# Antibody Fv mutations against Arabidopsis At5g54830

The target was the cytochrome b561, DM13 and DOMON domain-containing protein At5g54830 from Arabidopsis thaliana.

Target sequence: SSLIGHESEFKMLQHQLRGVFTVVDDCSFRVSRFDMLSGSEVHWWGAMSSDFDNMTNDGFVISDQKLNQTFKNSSFIVRLLGNVTWDKLGVVSVWDLPTASDFGHVLLS

Starting Fv, numbered sequentially along each chain: VH: QVQLQQSGPRLVRPSQTLSLTCAISGDSVSRRSAVWNWIRQSPSRGLEWLGYTYYRSKWYNDYAVSVKSRITVNPDTSRNQFTLQLNSVTPEDTALYYCARGTRHWAFDYWGQGTLVTVSS VL: QSALTQPASVSGSPGQSITISCTGTSSDVGNTNDVSWYQQHPDKAPKVLLYYVSNQPSGVSSRFSGSKSGNTASLTISGLQAEDQADYHCSSYTSSHTLVFGGGTKLTVL

In silico complex, binder last:
Amino acid sequence: SSLIGHESEFKMLQHQLRGVFTVVDDCSFRVSRFDMLSGSEVHWWGAMSSDFDNMTNDGFVISDQKLNQTFKNSSFIVRLLGNVTWDKLGVVSVWDLPTASDFGHVLLS
Amino acid sequence: QVQLQQSGPRLVRPSQTLSLTCAISGDSVSRRSAVWNWIRQSPSRGLEWLGYTYYRSKWYNDYAVSVKSRITVNPDTSRNQFTLQLNSVTPEDTALYYCARGTRHWAFDYWGQGTLVTVSS
Amino acid sequence: QSALTQPASVSGSPGQSITISCTGTSSDVGNTNDVSWYQQHPDKAPKVLLYYVSNQPSGVSSRFSGSKSGNTASLTISGLQAEDQADYHCSSYTSSHTLVFGGGTKLTVL
Repeated sequence: SSLIGHESEFKMLQHQLRGVFTVVDDCSFRVSRFDMLSGSEVHWWGAMSSDFDNMTNDGFVISDQKLNQTFKNSSFIVRLLGNVTWDKLGVVSVWDLPTASDFGHVLLS
Repeated sequence: QVQLQQSGPRLVRPSQTLSLTCAISGDSVSRRSAVWNWIRQSPSRGLEWLGYTYYRSKWYNDYAVSVKSRITVNPDTSRNQFTLQLNSVTPEDTALYYCARGTRHWAFDYWGQGTLVTVSS
Repeated sequence: QSALTQPASVSGSPGQSITISCTGTSSDVGNTNDVSWYQQHPDKAPKVLLYYVSNQPSGVSSRFSGSKSGNTASLTISGLQAEDQADYHCSSYTSSHTLVFGGGTKLTVL
């Protein structure tokens, strides 16, 4: 994908989310210097746009790696689910499911 | 205007099941940004969260550890309401019961009027 | 046996400012911003005053403000008025994934 090597910082919206997002290959990205206060049921979330209605109604889980803890200055690889490709994503969000809340996101286009 | 209207019995005998209903107007029990909660209040325990139901492509539930073995919270989309069922009650379940809508950041922004339930013989 | 500790009572005179504390562990308060405050008048349901530590819902007076430092969240009521006489409760969705309330604080306006 032409996105390989794309790097940007998460837009911080809530729960003190910070970090750097880097596309590593066709099926994974890296997160570095990642900070997040604990949420309730937090997922790696994908959507075509950062519009609230789009993220809420048409967004989907992009990795089975869950974010159920507090993170401080953490770095790790996140693997996309097998049916997820970069061309289906305009946004990667850290999303809390029960509260329908965007903790922060990166834009991919 | 969102309103939550509670109904149900005020007296329940020990070992029976406590059942309460919360009817919603001005919103939908299946609204994808809301969480529908039961909370009770007693002089000895203060406010105590009991459980919730919410819809996000499917229905989800969670319950407080203290009541998890005895509680069920169910939505009813056709009547736009949700219910509390608490089995095997004891006098310690005597409390003022509220339903409440949870929103972003676990804020409870709309509450029912409260139902005082006494558990005694 | 509330997970969050609040003073049982506080008092103040009209026009003064008062602060109500809500203290827990790092799991209860320090590691989460999902902390809310509720006002409850006698025989009424609680009404949310603040959420996410310091955010005010529409229609809530700017006299109510919130903060958090370490494991303590605080509600400050400025310009105290007679109608502020009520019970005040804090709540937290903890980093241990439980929803807890403080024991409540009775505010008396003298």

All complexes were modelled, so both the structures and the binding outcomes were predictions rather than measurements.

## Light-chain threonine 32 to isoleucine

Predicted affinity for the threonine 32 to isoleucine candidate stayed about the same, and the starting design remained the incumbent. Neither version of this CDR-L1 residue gave a reliable placement on the target, leaving no contacts to compare. Extra hydrophobicity alone was apparently insufficient.

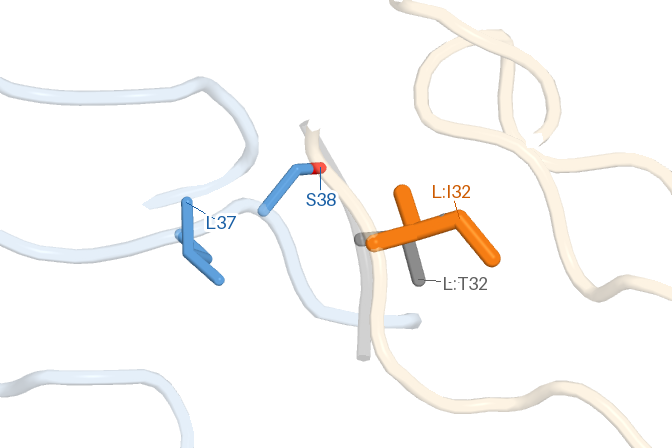
Light-chain threonine 32 to isoleucine, with the old side chain in gray, the new one in orange, and target Leu37 and Ser38 in blue. Each close-up shows one of several predicted models, with close polar atoms joined by dashes; the text counts only contacts that most of the models share.

## Light-chain threonine 32 to phenylalanine

Against the target, the threonine 32 to phenylalanine candidate was predicted to perform worse than the incumbent and was dropped. The binding geometry remained uncertain with an aromatic ring here, so contacts could not explain the decline.

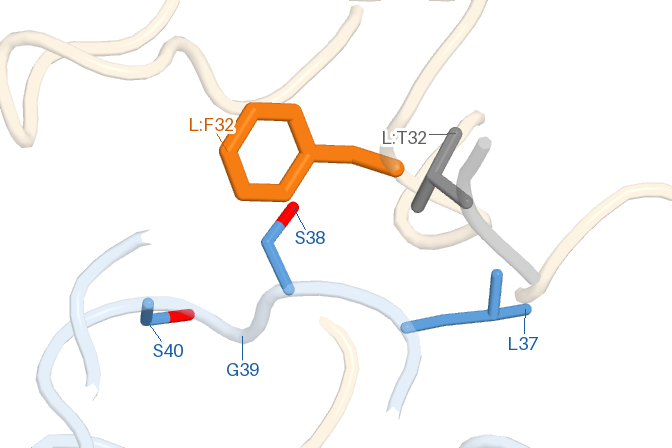
Light-chain threonine 32 to phenylalanine, with target Leu37, Ser38, Gly39 and Ser40.

## Light-chain threonine 32 to tyrosine

With threonine 32 to tyrosine, predicted engagement with the target intensified greatly, and this candidate became the incumbent. The previously uncertain complex now had a well-defined arrangement. Light-chain Tyr32 lay against target His15 and Leu37 and hydrogen-bonded to the backbone of target Ser38.

Phenylalanine had offered the same ring without benefit, which pointed to the hydroxyl as the deciding feature. Loops often leave backbone groups free for hydrogen bonding, and tyrosine could plausibly reach one while its ring packed against two target loops.

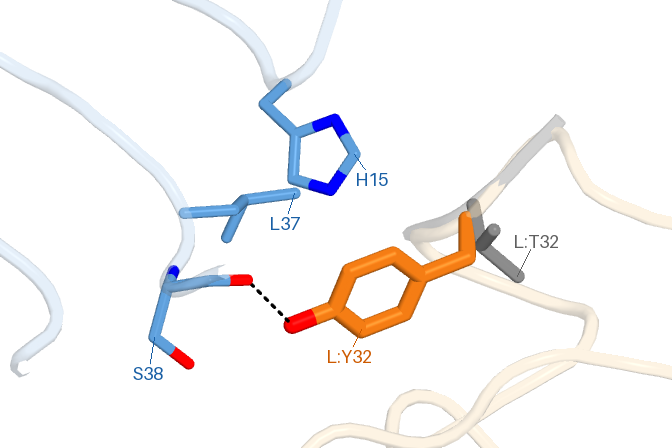
Light-chain threonine 32 to tyrosine, with the old binder overlaid on the new pose beside target His15, Leu37 and Ser38.

## Heavy-chain arginine 56 to lysine

Changing arginine 56 to lysine lowered this binder's predicted affinity sharply, so arginine stayed. In CDR-H2, Arg56 had hydrogen-bonded to the backbone of target Leu97 and Pro98 while resting against Leu97. With lysine, the Fv could no longer be placed reliably. The positive charge was preserved, suggesting that this loop required the reach and multiple hydrogen-bond donors of arginine's flat guanidinium group.

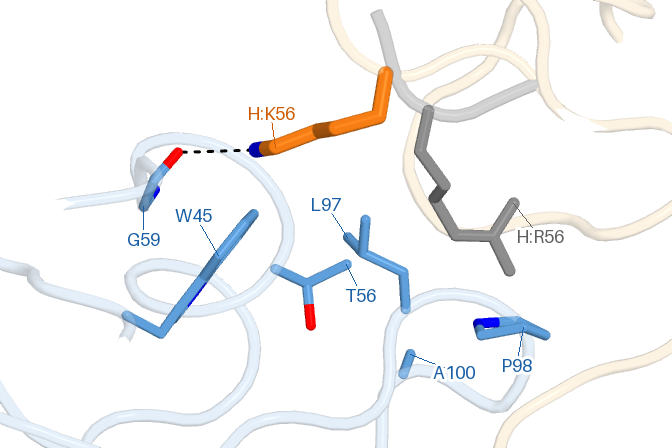
Heavy-chain arginine 56 to lysine, with target residues including Leu97, Pro98 and Ala100.

## Heavy-chain tyrosine 60 to tryptophan

According to the prediction, the tyrosine 60 to tryptophan candidate bound far worse than the incumbent, and it was discarded. Tyr60, also in CDR-H2, had packed against target Glu41 and Leu97, whereas tryptophan left the docking uncertain. Aromatic character was evidently not enough, and the bulkier indole may have fitted poorly against those residues.

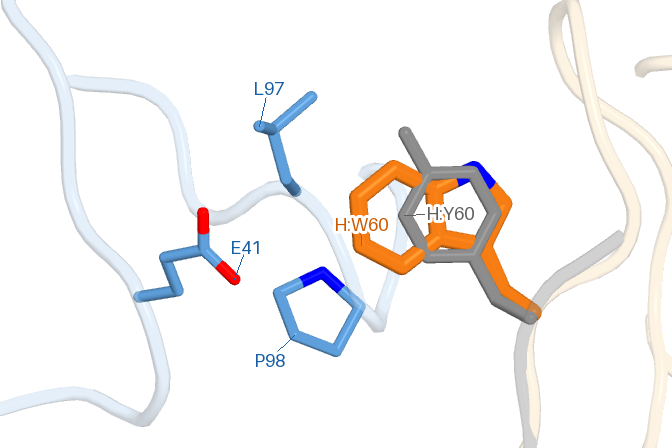
Heavy-chain tyrosine 60 to tryptophan, with the old binder overlaid on the new pose beside target Glu41, Leu97 and Pro98.

## Light-chain aspartate 34 to glutamate

The prediction flagged aspartate 34 to glutamate as probably tighter than the incumbent, and the mutation was carried forward. Asp34 in CDR-L1 had only grazed target Gln14 and His15. Glu34 both hydrogen-bonded to His15 and packed against it, and light-chain Tyr93 gained packing on the same histidine. Glutamate carries the same charge on a side chain one methylene longer, so better reach was the likely explanation.

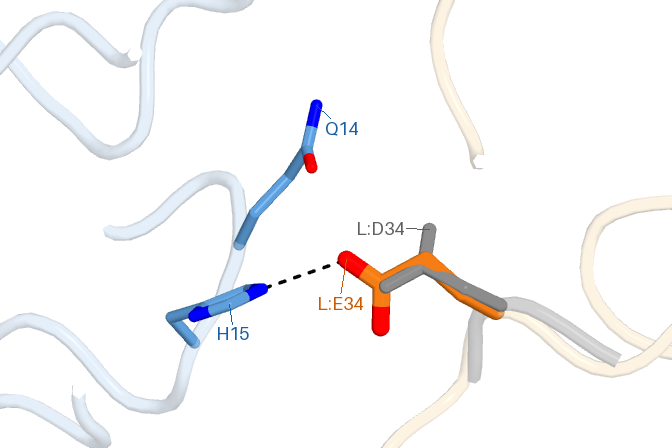
Light-chain aspartate 34 to glutamate, with target Gln14 and His15.

## Heavy-chain arginine 32 to aspartate

Predicted affinity for the arginine 32 to aspartate candidate went down, and the incumbent stood. This CDR-H1 position made only glancing contact with target Thr56, Asn57 and Ala100, both before and after. A negative charge may have been unwelcome, but the contacts did not reveal a cause.

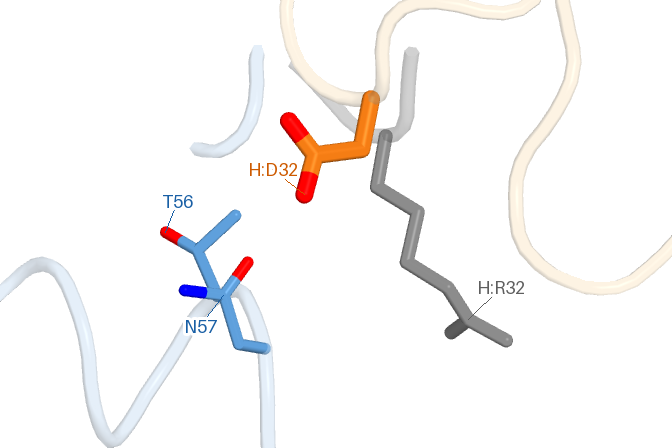
Heavy-chain arginine 32 to aspartate, with target Thr56 and Asn57.

## Heavy-chain arginine 32 to histidine

The arginine 32 to histidine candidate was predicted to perform roughly on par with the incumbent and was not adopted. Where arginine had skimmed target Thr56, Asn57 and Ala100, histidine formed a hydrogen bond to Asn57, in a helical part of the target. Elsewhere, light-chain Tyr93 lost its packing against target His15. The gain and loss may have cancelled, illustrating why a new hydrogen bond should be weighed with the rest of the interface.

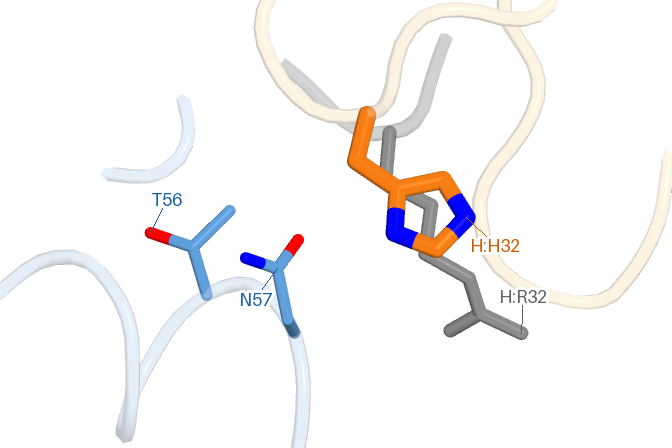
Heavy-chain arginine 32 to histidine, with target Thr56 and Asn57.

## Light-chain glutamate 34 to asparagine

The glutamate 34 to asparagine candidate's modelled engagement faded severely, so glutamate was retained. Light-chain Glu34 had supplied a hydrogen bond and packing to target His15, while asparagine yielded no dependable complex. Asparagine is both shorter and uncharged. Since the similarly short aspartate had supported a defined complex, the negative charge probably mattered as well as the length.

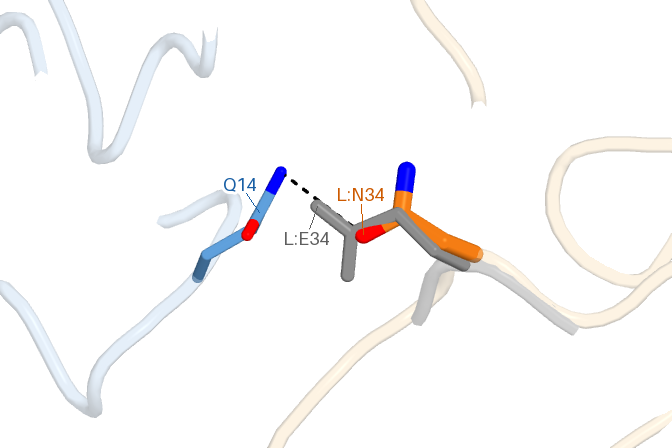
Light-chain glutamate 34 to asparagine, with the old binder overlaid on the new pose beside target Gln14.

## Heavy-chain arginine 32 to asparagine

Changing arginine 32 to asparagine raised this binder's predicted affinity, making the candidate the new incumbent. Like arginine, asparagine only brushed target Thr56, Asn57 and Ala100, so the contacts did not account for the gain. With aspartate predicted to be worse and histidine about level, one reading was that this position suited a small, neutral, polar side chain.

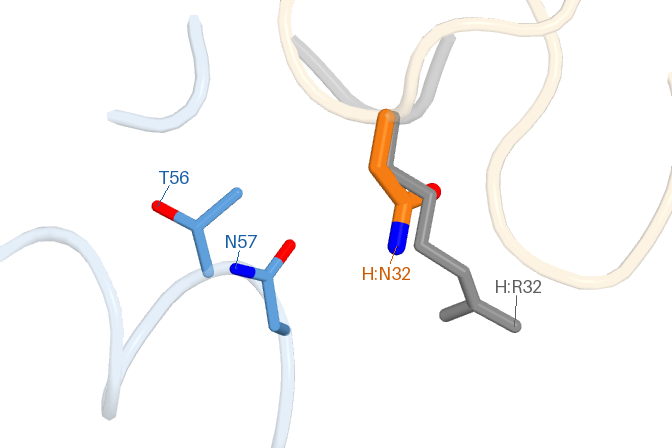
Heavy-chain arginine 32 to asparagine, with target Thr56 and Asn57.

## Heavy-chain tyrosine 54 to asparagine

According to the prediction, the tyrosine 54 to asparagine candidate bound much more weakly than the incumbent, and it was set aside. Tyr54 in CDR-H2 had rested against target Leu97 and Pro98, and without it the Fv's position became uncertain. Aromatic rings pack well against proline and leucine, and a small polar amide probably could not cover that nonpolar surface.

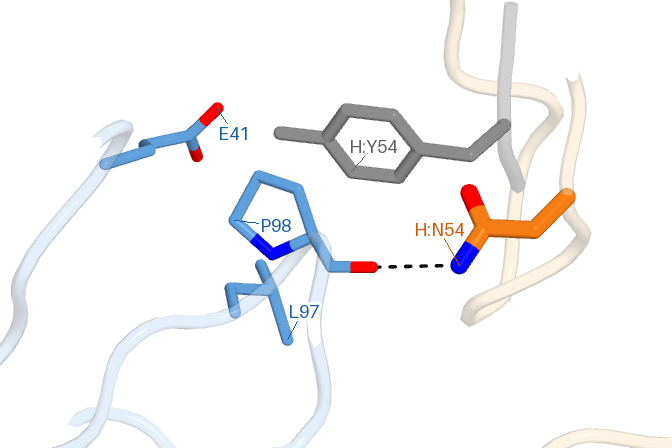
Heavy-chain tyrosine 54 to asparagine, with target Glu41, Leu97 and Pro98.

## Heavy-chain serine 33 to threonine

Serine 33 to threonine was flagged in the prediction as probably tighter than the incumbent, and it was kept. Ser33 in CDR-H1 had made only faint contact with target Thr56 and Ala100, whereas Thr33 packed against target Phe52. Threonine retains the hydroxyl and adds a methyl group, which plausibly gave the phenyl ring a small nonpolar surface to meet.

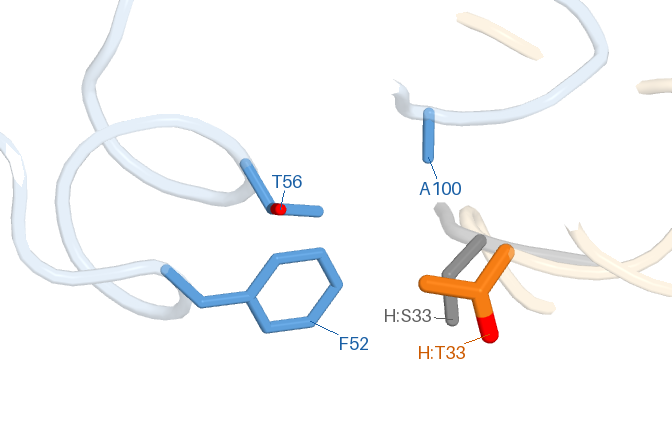
Heavy-chain serine 33 to threonine, with target Phe52, Thr56 and Ala100.

## Light-chain serine 95 to leucine

Predicted affinity for the serine 95 to leucine candidate was essentially unchanged, and the incumbent stayed. Ser95 in CDR-L3 had grazed target Ser38. Leucine extended to target Thr70 as well but touched both only lightly, and heavy-chain Thr33 lost its packing against target Phe52. The added bulk appeared to find no surface to settle on.

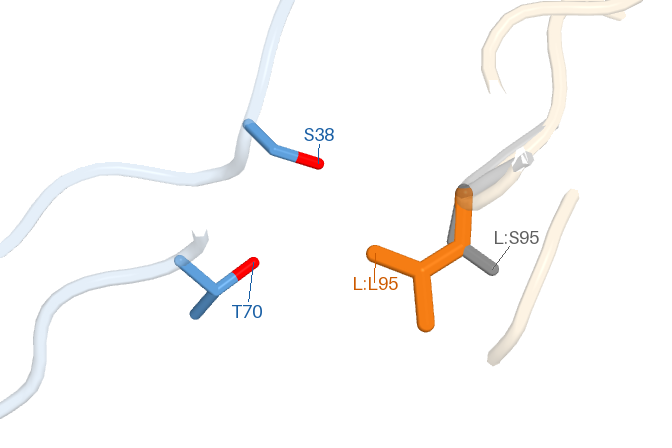
Light-chain serine 95 to leucine, with target Ser38 and Thr70.

## Heavy-chain histidine 105 to aspartate

Against the target, the histidine 105 to aspartate candidate was predicted to perform far worse than the incumbent and was rejected. His105 in CDR-H3 had only marginal contact with target Gln14, yet aspartate left no reliable binding geometry. So slight a contact did not explain the loss. The new charge may have been poorly tolerated, or histidine may have helped shape the loop carrying heavy-chain Arg104 and Trp106.

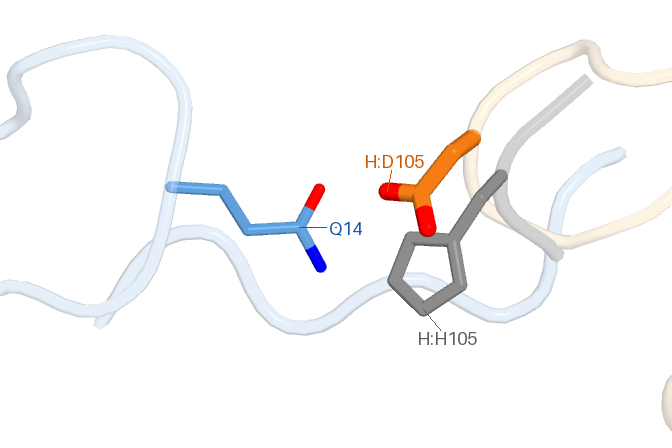
Heavy-chain histidine 105 to aspartate, with target Gln14.

## The combined mutations

The best design overall carried light-chain threonine 32 to tyrosine and aspartate 34 to glutamate, together with heavy-chain arginine 32 to asparagine and serine 33 to threonine. It was predicted to bind far better than the start, with a confidently modelled interface.

Final Fv: VH: QVQLQQSGPRLVRPSQTLSLTCAISGDSVSRNTAVWNWIRQSPSRGLEWLGYTYYRSKWYNDYAVSVKSRITVNPDTSRNQFTLQLNSVTPEDTALYYCARGTRHWAFDYWGQGTLVTVSS VL: QSALTQPASVSGSPGQSITISCTGTSSDVGNYNEVSWYQQHPDKAPKVLLYYVSNQPSGVSSRFSGSKSGNTASLTISGLQAEDQADYHCSSYTSSHTLVFGGGTKLTVL

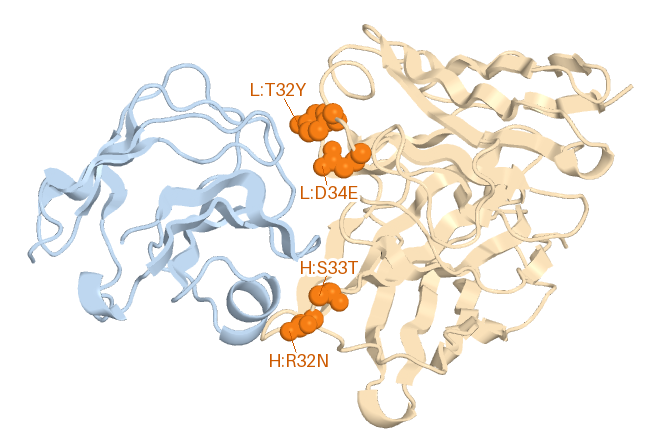
The whole final complex, with the target in pale blue, the binder in pale orange, and side chains that differ from the start as orange spheres.

## What the predictions favored

In the light chain, the predictions favored side chains that combined packing with hydrogen bonding to the target loops at His15 and Leu37 to Ser40. Position 32 did best with tyrosine's hydroxyl-bearing ring, and position 34 with an acid long enough to reach target His15. In the final model, light-chain Asn31 lay against target Leu37, while light-chain Tyr93 and His97 packed and hydrogen-bonded along target Ser38 to Ser40, though these positions were never varied.

In the heavy chain, the predictions favored keeping aromatic Tyr54 and Tyr60 and the backbone-binding Arg56 around target Leu97 and Pro98. Heavy-chain Val35, Arg104 and Trp106, all left unvaried, between them covered target Phe52, Pro98 and Thr99. Compact, neutral residues suited the target's helical patch: heavy-chain Thr33 met Phe52, and heavy-chain Asn32 hydrogen-bonded to Asn57 in the final model.

The predictions argued against aspartate at heavy-chain 32 or 105, asparagine at heavy-chain 54 or light-chain 34, and phenylalanine at light-chain 32. Even the seemingly conservative lysine at heavy-chain 56 and tryptophan at heavy-chain 60 were strongly disfavored, suggesting that side-chain shape mattered there beyond charge or aromatic character.